Client: A lone tyrosine, set in a helix, is the only aromatic residue at this site on a PIN domain-containing protein from Halobacteria. The target sequence is: MSRYTADGVAMARYLIDRLPPAVDELFERAEQGIDVIEAPTVTVSEAIWTTVNKKEIAGVTVDTTPNAVLRGLVNDGPVQIAPADEQDLAVAGSLIDHYTLHDALLIANHRVRGTEAVITKDEAFASEATVWR

The starting nanobody is: QVQLQESGGGLVQAGGSLRLSCAASGIDFRIVAAAWYRQTPGKQRERIAIISISGRTDYVDSVKGRFTISRDDAKNTMYLQMNSLIPEDTAVYYCNLIRRFRGLNLHFWGRGTQVTVSS

Modelled complex:
């Protein structure tokens, strides 16, 4: 059983069927309970914001509500919310010279939770194990 | 990926008929609802007909009894039969497919086809 930390773009792409094949397989395995996909509150919030407020994501026009997004990701979907705590904040604080606050919180959550990799298309995370293929 | 191509537009005299087609690739028609929209210059695009996955249809009042939406899922194509055309039907007509996926409505649009009805 492998555990992964998802960013907001990955979760938005999951909802609209626009994941690369290897990431799509990770989400499918998480739906089957074989692997675990976690996300900190900040990236879940980003996924909600993006899918509700952007007119187009990856070539797809999306019509949805915040509750439908949360249900699709968490209640009926494979994502487990991993809330940040004070340890997350301390680790994020050590990262702010290199990353935005949002990315620092994502990386901190990944490290504190001990997940195998961050699911992200952002190559700026070169110091972390990442998955986007 | 998903591509939609409208055809069948053109110039027609009032009282005439046209049949619009929308052919789709990269998406399975069996999982989508389909709709026709139209737009005149300076106005918002309006939905004039919709056909559900199960084949149930709905129309705006201005086209009821004159227009018929239909679908052929084996050909990944939907149609709009337009009868008794009037100059007010002059517009660009757009194909729209709606896929319900993971609780969201995902919309795909064609480029549009011009219909001009002369008096």
């Amino acid at each position: 059983m492998s555990r992964y930390t998802a960013d907001g773009v990955a979760m938005a792409r999951y909802l609209i069927d626009r994941l690369p094949p290897a990431v799509d397989e990770l989400f499918e395995r998480a739906e089957q309970g074989i692997d675990v996909i976690e996300a900190p509150t900040v990236t879940v919030s980003e996924a909600i914001w993006t899918t509700v407020n952007k007119k187009e994501i990856a070539g797809v026009t999306v019509d949805t509500t915040p509750n439908a997004v949360l249900r699709g990701l968490v209640n009926d979907g494979p994502v487990q919310i991993a809330p940040a705590d004070e340890q997350d904040l301390a680790v994020a604080g050590s990262l702010i010279d290199h990353y935005t606050l949002h990315d620092a919180l994502l990386i901190a959550n990944h490290r504190v939770r001990g997940t195998e990799a961050v699911i992200t298309k952002d190559e700026a995370f070169a110091s972390e194990a990442t998955v986007w293929r | 990926q998903v591509q939609l191509q409208e055809s069948g537009g053109g110039l027609v005299q009032a009282g005439g008929s046209l049949r619009l087609s929308c052919a789709a690739s990269g998406i399975d028609f069996r999982i989508v609802a389909a709709a026709w929209y139209r737009q005149t210059p300076g106005k918002q695009r309006e939905r004039i007909a919709i056909i559900s996955i199960s084949g149930r249809t709905d129309y705006v009042d201005s086209v009821k009894g004159r227009f018929t939406i239909s679908r052929d899922d084996a050909k990944n194509t939907m149609y709009l039969q337009m009868n008794s055309l009037i100059p007010e039907d002059t517009a660009v007509y757009y194909c729209n497919l709606i896929r319900r996926f993971r609780g969201l409505n995902l919309h795909f649009w064609g480029r549009g086809t011009q219909v001009t009805v002369s008096s």

How does the nanobody meet that site?

Consultant: Through its CDR3 loop. Numbering sequentially along each chain, binder R102 touches that tyrosine, Y14, while other loop residues lie against target L15, I16, D17 and the strand from V60 to D63. Every structure and outcome here is a computer prediction, with nothing measured at the bench.

Client: What do F101L and N105L do together?

Consultant: Predicted binding is essentially unchanged, so the starting sequence remains the working design. Leucine at binder position 101 still rests on target I16 and D17 but loses phenylalanine's contact with L15. Position 105 keeps its backbone hydrogen bond to target D63, a bond that needs no particular side chain.

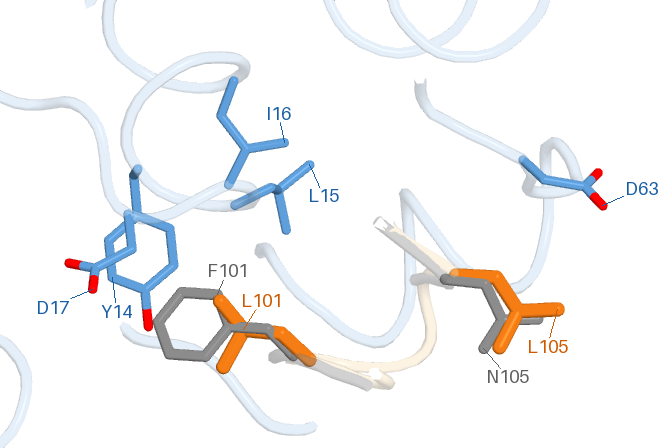
F101L and N105L near target L15, I16, D17 and D63, with old side chains gray, new ones orange and target residues blue. Throughout, dashed lines are the polar contacts of just the one model drawn; the text counts only contacts that most of the models share.

Client: What about F101P?

Consultant: It is predicted to weaken binding greatly and is dropped. Phenylalanine covers target L15, I16 and D17, whereas the proline candidate has no reliable placement. Proline offers less surface and restricts the backbone, so it probably distorts the loop as well.

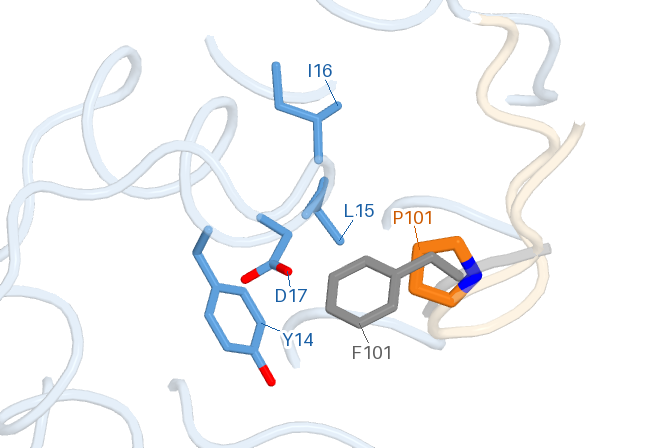
F101P beside target Y14, L15, I16 and D17.

Client: How does a candidate with I53T, N105I and F108N fare?

Consultant: This trio is predicted to strengthen binding and becomes the working design. Position 53, in CDR2, has no lasting target contact either way. I105 retains the backbone bond to D63, and N108 only grazes target R18, G59 and V60, where phenylalanine rested on V60. Elsewhere, binder Q1 now lies against R18 and binder W109 hydrogen-bonds to target T61. The binder may sit differently, but this candidate cannot show which mutation is responsible.

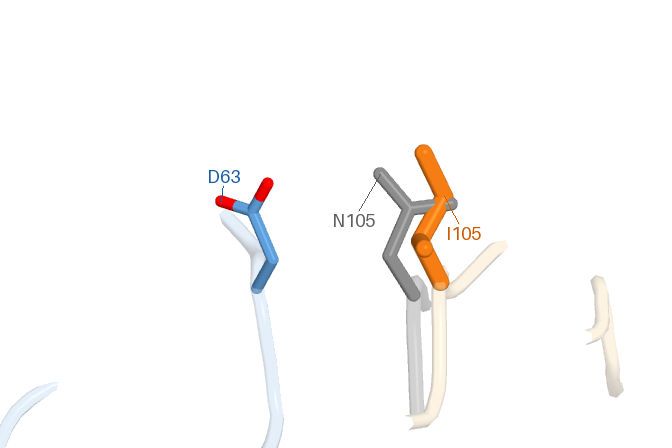
N105I beside target D63.

Client: And F101Y, R102K and G103Y?

Consultant: The prediction is weaker binding, so none is kept. Y101 touches the same residues as phenylalanine. K102 keeps the salt bridge to target E31 and the contact with Y14, but loses arginine's hydrogen bond to the Y14 backbone and its contact with L15. Where glycine only brushed target A68, Y103 reaches R71, G72 and D76, hydrogen-bonding to the last. Those additions apparently fail to offset the costs.

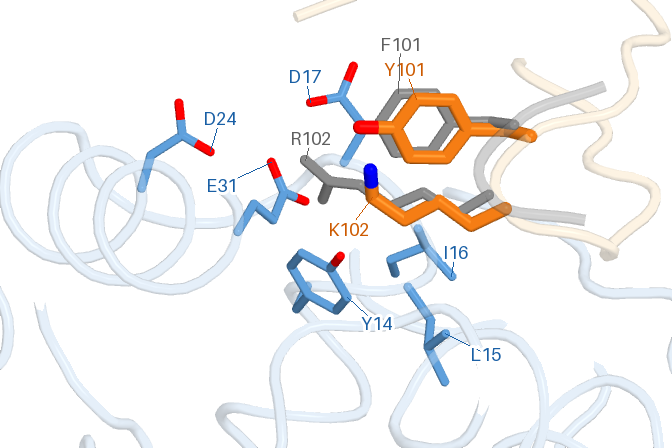
R102K and F101Y near target Y14, L15, I16, D17 and E31.

Client: What happens with L106E?

Consultant: Predicted binding falls sharply, and leucine stays. It nestles among target I16, V60 and V62, while the glutamate candidate finds no dependable fit. The likely reason is the cost of taking a charge out of water and putting it among hydrophobic side chains.

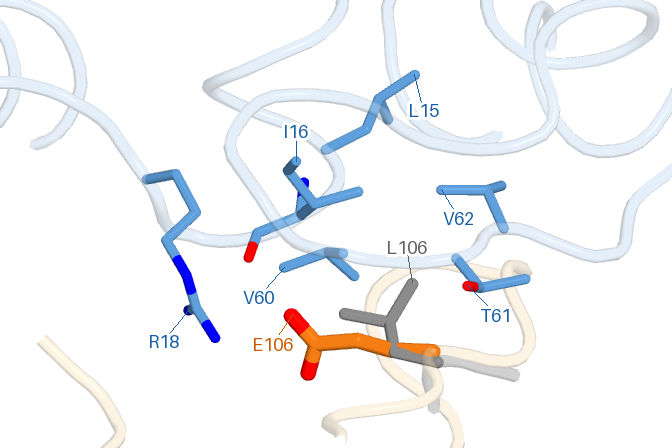
L106E near target I16, V60, T61 and V62.

Client: What do A34L and L104A give?

Consultant: Together they are predicted to strengthen binding, and both enter the working design. Position 34, in CDR1, makes no consistent target contact before or after. L104 lay against target L15, V62 and T64, whereas alanine merely skims V62, D63 and T64. Lost contact does not explain a gain, though a smaller side chain might let the loop settle, or L34 might support it from within the nanobody.

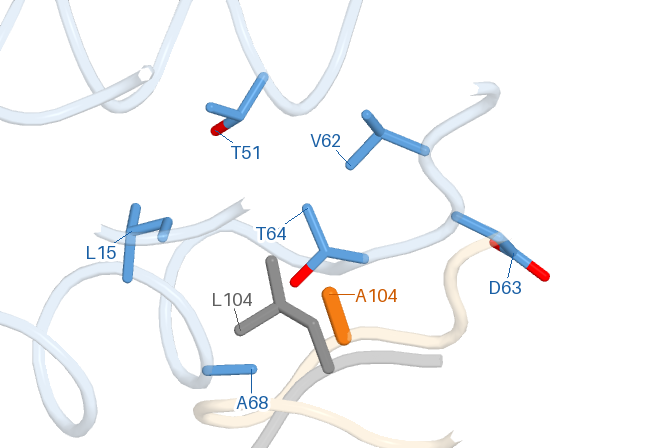
L104A near target L15, V62, D63 and T64.

Client: How about R99Y with L106T?

Consultant: That pair is predicted to weaken binding severely and is set aside. The complex becomes too uncertain to read new contacts from. Tyrosine cannot reproduce R99's salt bridge to target D17, and threonine is smaller and more polar than the leucine lying on I16, V60 and V62. Either change could be to blame.

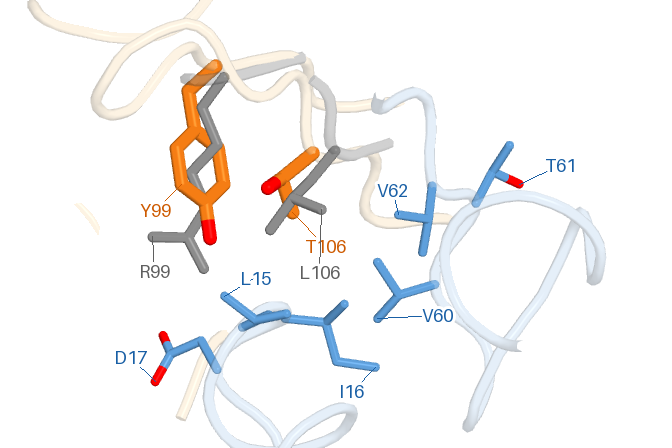
L106T and R99Y, overlaid on the earlier design's pose, near target I16, D17, V60 and V62.

Client: What comes of F101H, I105N and N108F?

Consultant: Much weaker binding is predicted, so the working design stands. H101 keeps target I16 and D17 but lets go of L15. Position 105 still bonds to D63, and position 108 only brushes R18 and V60 with either side chain. At the binder's N-terminus, Q1 loses its contact with R18, and V2 loses a backbone hydrogen bond to that same residue.

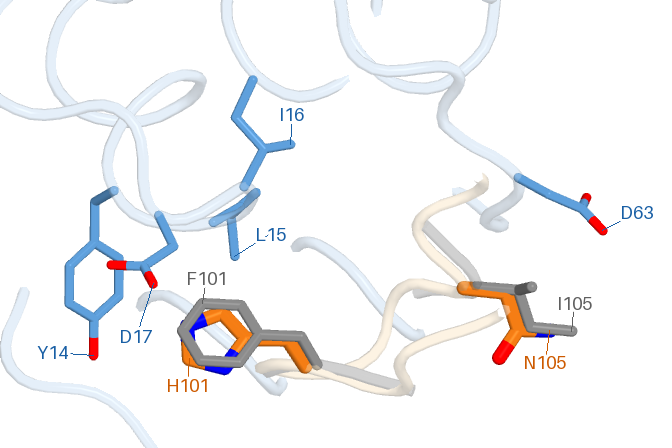
F101H and I105N near target L15, I16, D17 and D63.

Client: And I105N alone?

Consultant: By itself it is predicted to weaken binding greatly, so isoleucine stays. The backbone bond to D63 survives, yet Q1 and V2 again lose hold of target R18, and binder H107 no longer rests against T61. Isoleucine's branched side chain may favor an extended backbone that aligns the binder along the target strand. This mutation could also account for the previous candidate's drop.

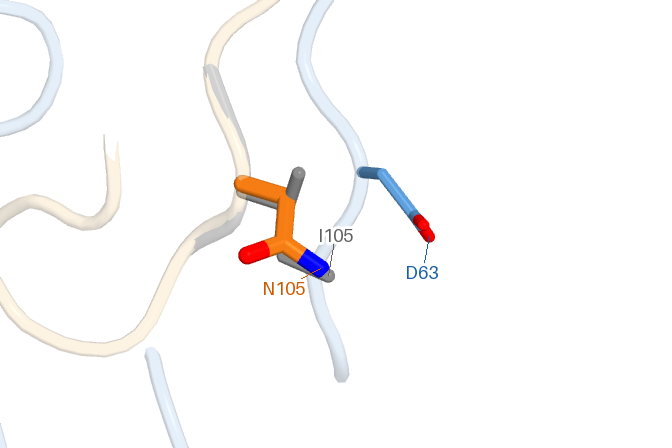
I105N beside target D63.

Client: What does G103R do?

Consultant: It brings a large predicted loss of binding and is not adopted. In the working design, the glycine backbone hydrogen-bonds to target T64, but with arginine no trustworthy arrangement emerges. Bulk alone is an incomplete explanation, since tyrosine found room here in an earlier candidate. Repulsion from nearby target R71, or the loss of glycine's flexibility, may contribute.

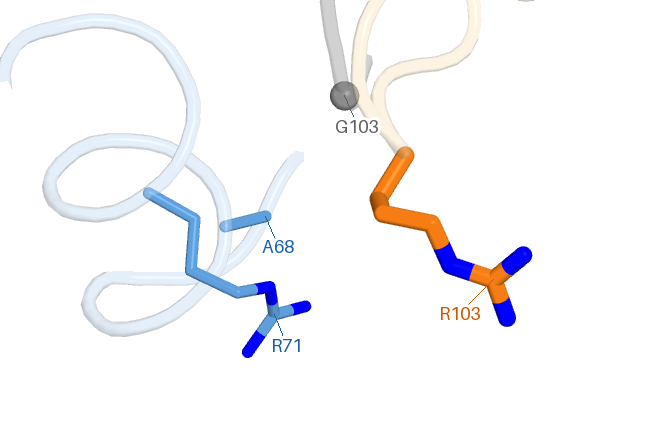
G103R, overlaid on the earlier design's pose, near target A68 and R71.

Client: What about L106F with H107Y?

Consultant: Binding is predicted to weaken drastically, and both are discarded. L106 sits on target I16, V60 and V62, while H107 lies against T61 and pairs with its backbone. With the larger rings, the binder's position is unresolved. Phenylalanine may be too bulky despite being hydrophobic, although its effect cannot be separated from tyrosine's.

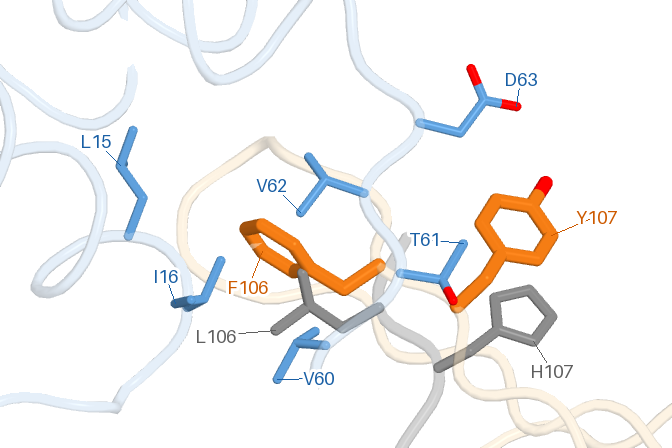
L106F and H107Y near target I16, V60, T61 and V62.

Client: How do R99I and F101L fare?

Consultant: Predicted binding drops steeply, leaving the working design as it is. No credible complex remains to compare with R99's salt bridge to D17 or F101's cover of L15, I16 and D17. Because F101L was tolerated in an earlier pairing, the lost charge is the likelier cause, though that was a different background.

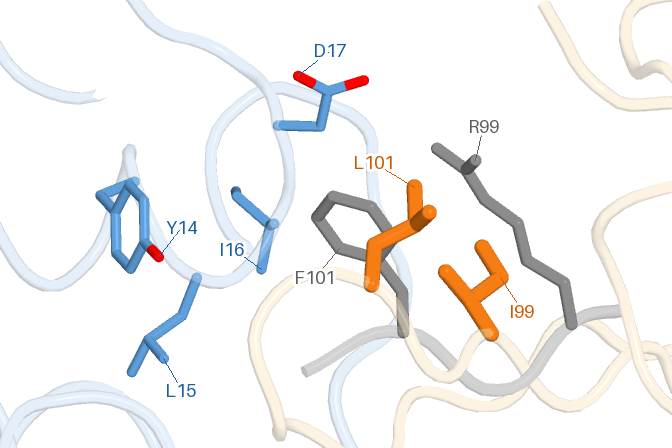
F101L and R99I near target L15, I16 and D17.

Client: What happens with A104L and N108F?

Consultant: Restoring these starting residues is predicted to weaken binding, so A104 and N108 remain. Light touches become fuller contacts, with L104 against target L15, V62 and T64, and F108 against R18 and V60. The extra contact does not explain the decline. Perhaps one or both larger side chains hinder the loop's fit.

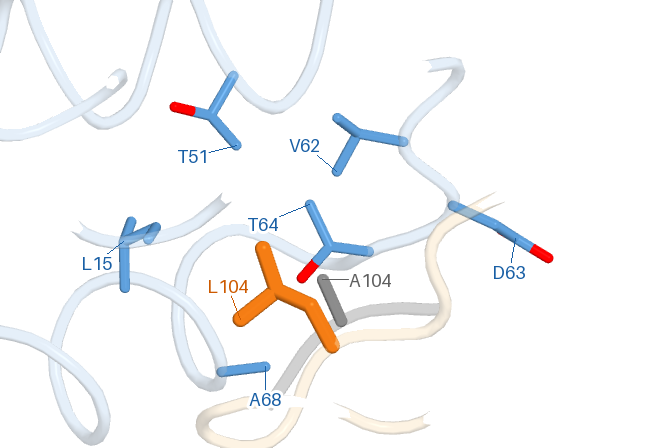
A104L near target L15, V62, D63 and T64.

Client: And R100A?

Consultant: It is predicted to strengthen binding and joins the working design. Neither arginine nor alanine holds a stable contact with the target, so the interface offers no direct explanation. Removing a long, charged side chain from the arginine-rich CDR3 might help the loop adopt its bound shape.

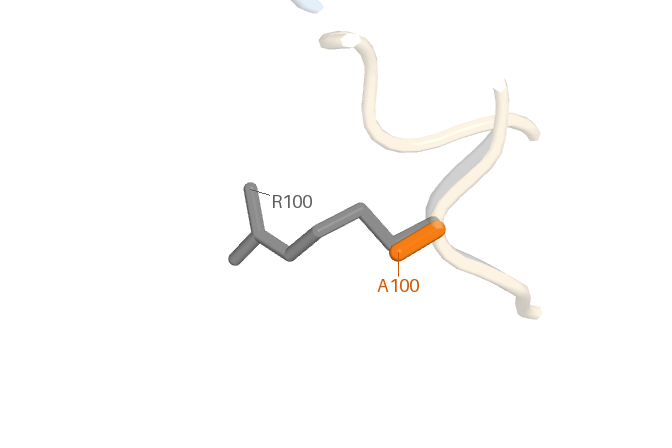
R100A, with no target residue close enough to be drawn.

Client: What about F101Y, R102K and H107S?

Consultant: This candidate is predicted to weaken binding and is not carried forward. Y101 preserves phenylalanine's contacts. K102 keeps target Y14, L15 and E31, but its hydrogen bond goes to the Y14 side chain instead of the backbone. S107 still pairs with the T61 backbone without histidine's side-chain contact, and binder G103 loses its bond to T64. Both candidates carrying F101Y and R102K decline, which casts suspicion on that pair without singling out either.

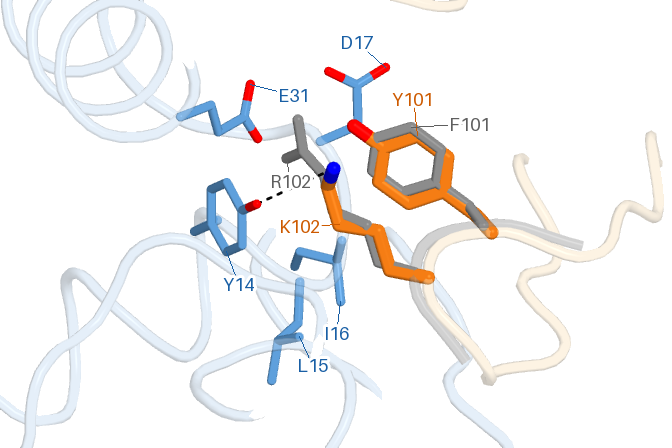
R102K and F101Y near target Y14, L15, I16, D17 and E31.

Client: Which design comes out best?

Consultant: The one carrying A34L, I53T, R100A, L104A, N105I and F108N. It is predicted to bind far more strongly than the start, with a confidently modelled interface. Its sequence is: QVQLQESGGGLVQAGGSLRLSCAASGIDFRIVALAWYRQTPGKQRERIAIISTSGRTDYVDSVKGRFTISRDDAKNTMYLQMNSLIPEDTAVYYCNLIRAFRGAILHNWGRGTQVTVSS

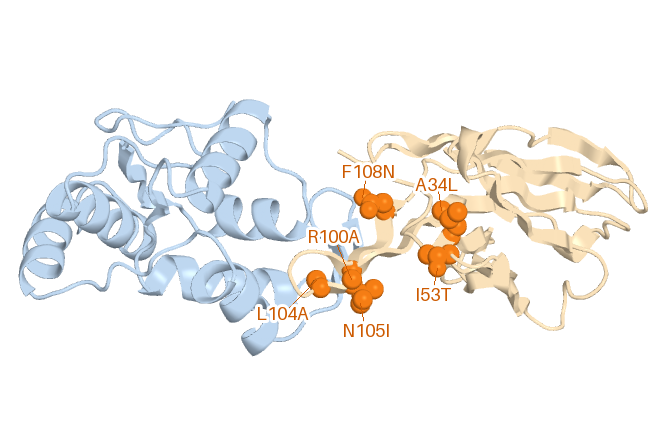
The whole final complex, with the target pale blue, the binder pale orange and side chains that differ from the start as orange spheres.

Client: So what does this target want from a binder?

Consultant: The predictions favor a CDR3 that pairs backbone to backbone with target T61 and D63, through binder H107 and I105, and sets hydrophobic side chains on the neighboring surface. That means leucine at 106 for I16, V60 and V62, and phenylalanine at 101 for L15, I16 and D17, although leucine was tolerated there once. Arginines at 99 and 102 complement target D17 and E31, with R102 also holding Y14. Isoleucine is clearly preferred to asparagine at 105, apparently for indirect reasons. Glycine at 103 bonds to T64, while framework Q1 and V2 engage R18 and W109 engages T61.

The predictions also favor alanine at 100 and, on evidence from combined mutations only, the smaller residues at 104 and 108. They argue against proline at 101, arginine at 103, asparagine at 105 and a negative charge at 106. Less certainly, they warn against removing the charge at 99 or changing the size of the side chain at 106.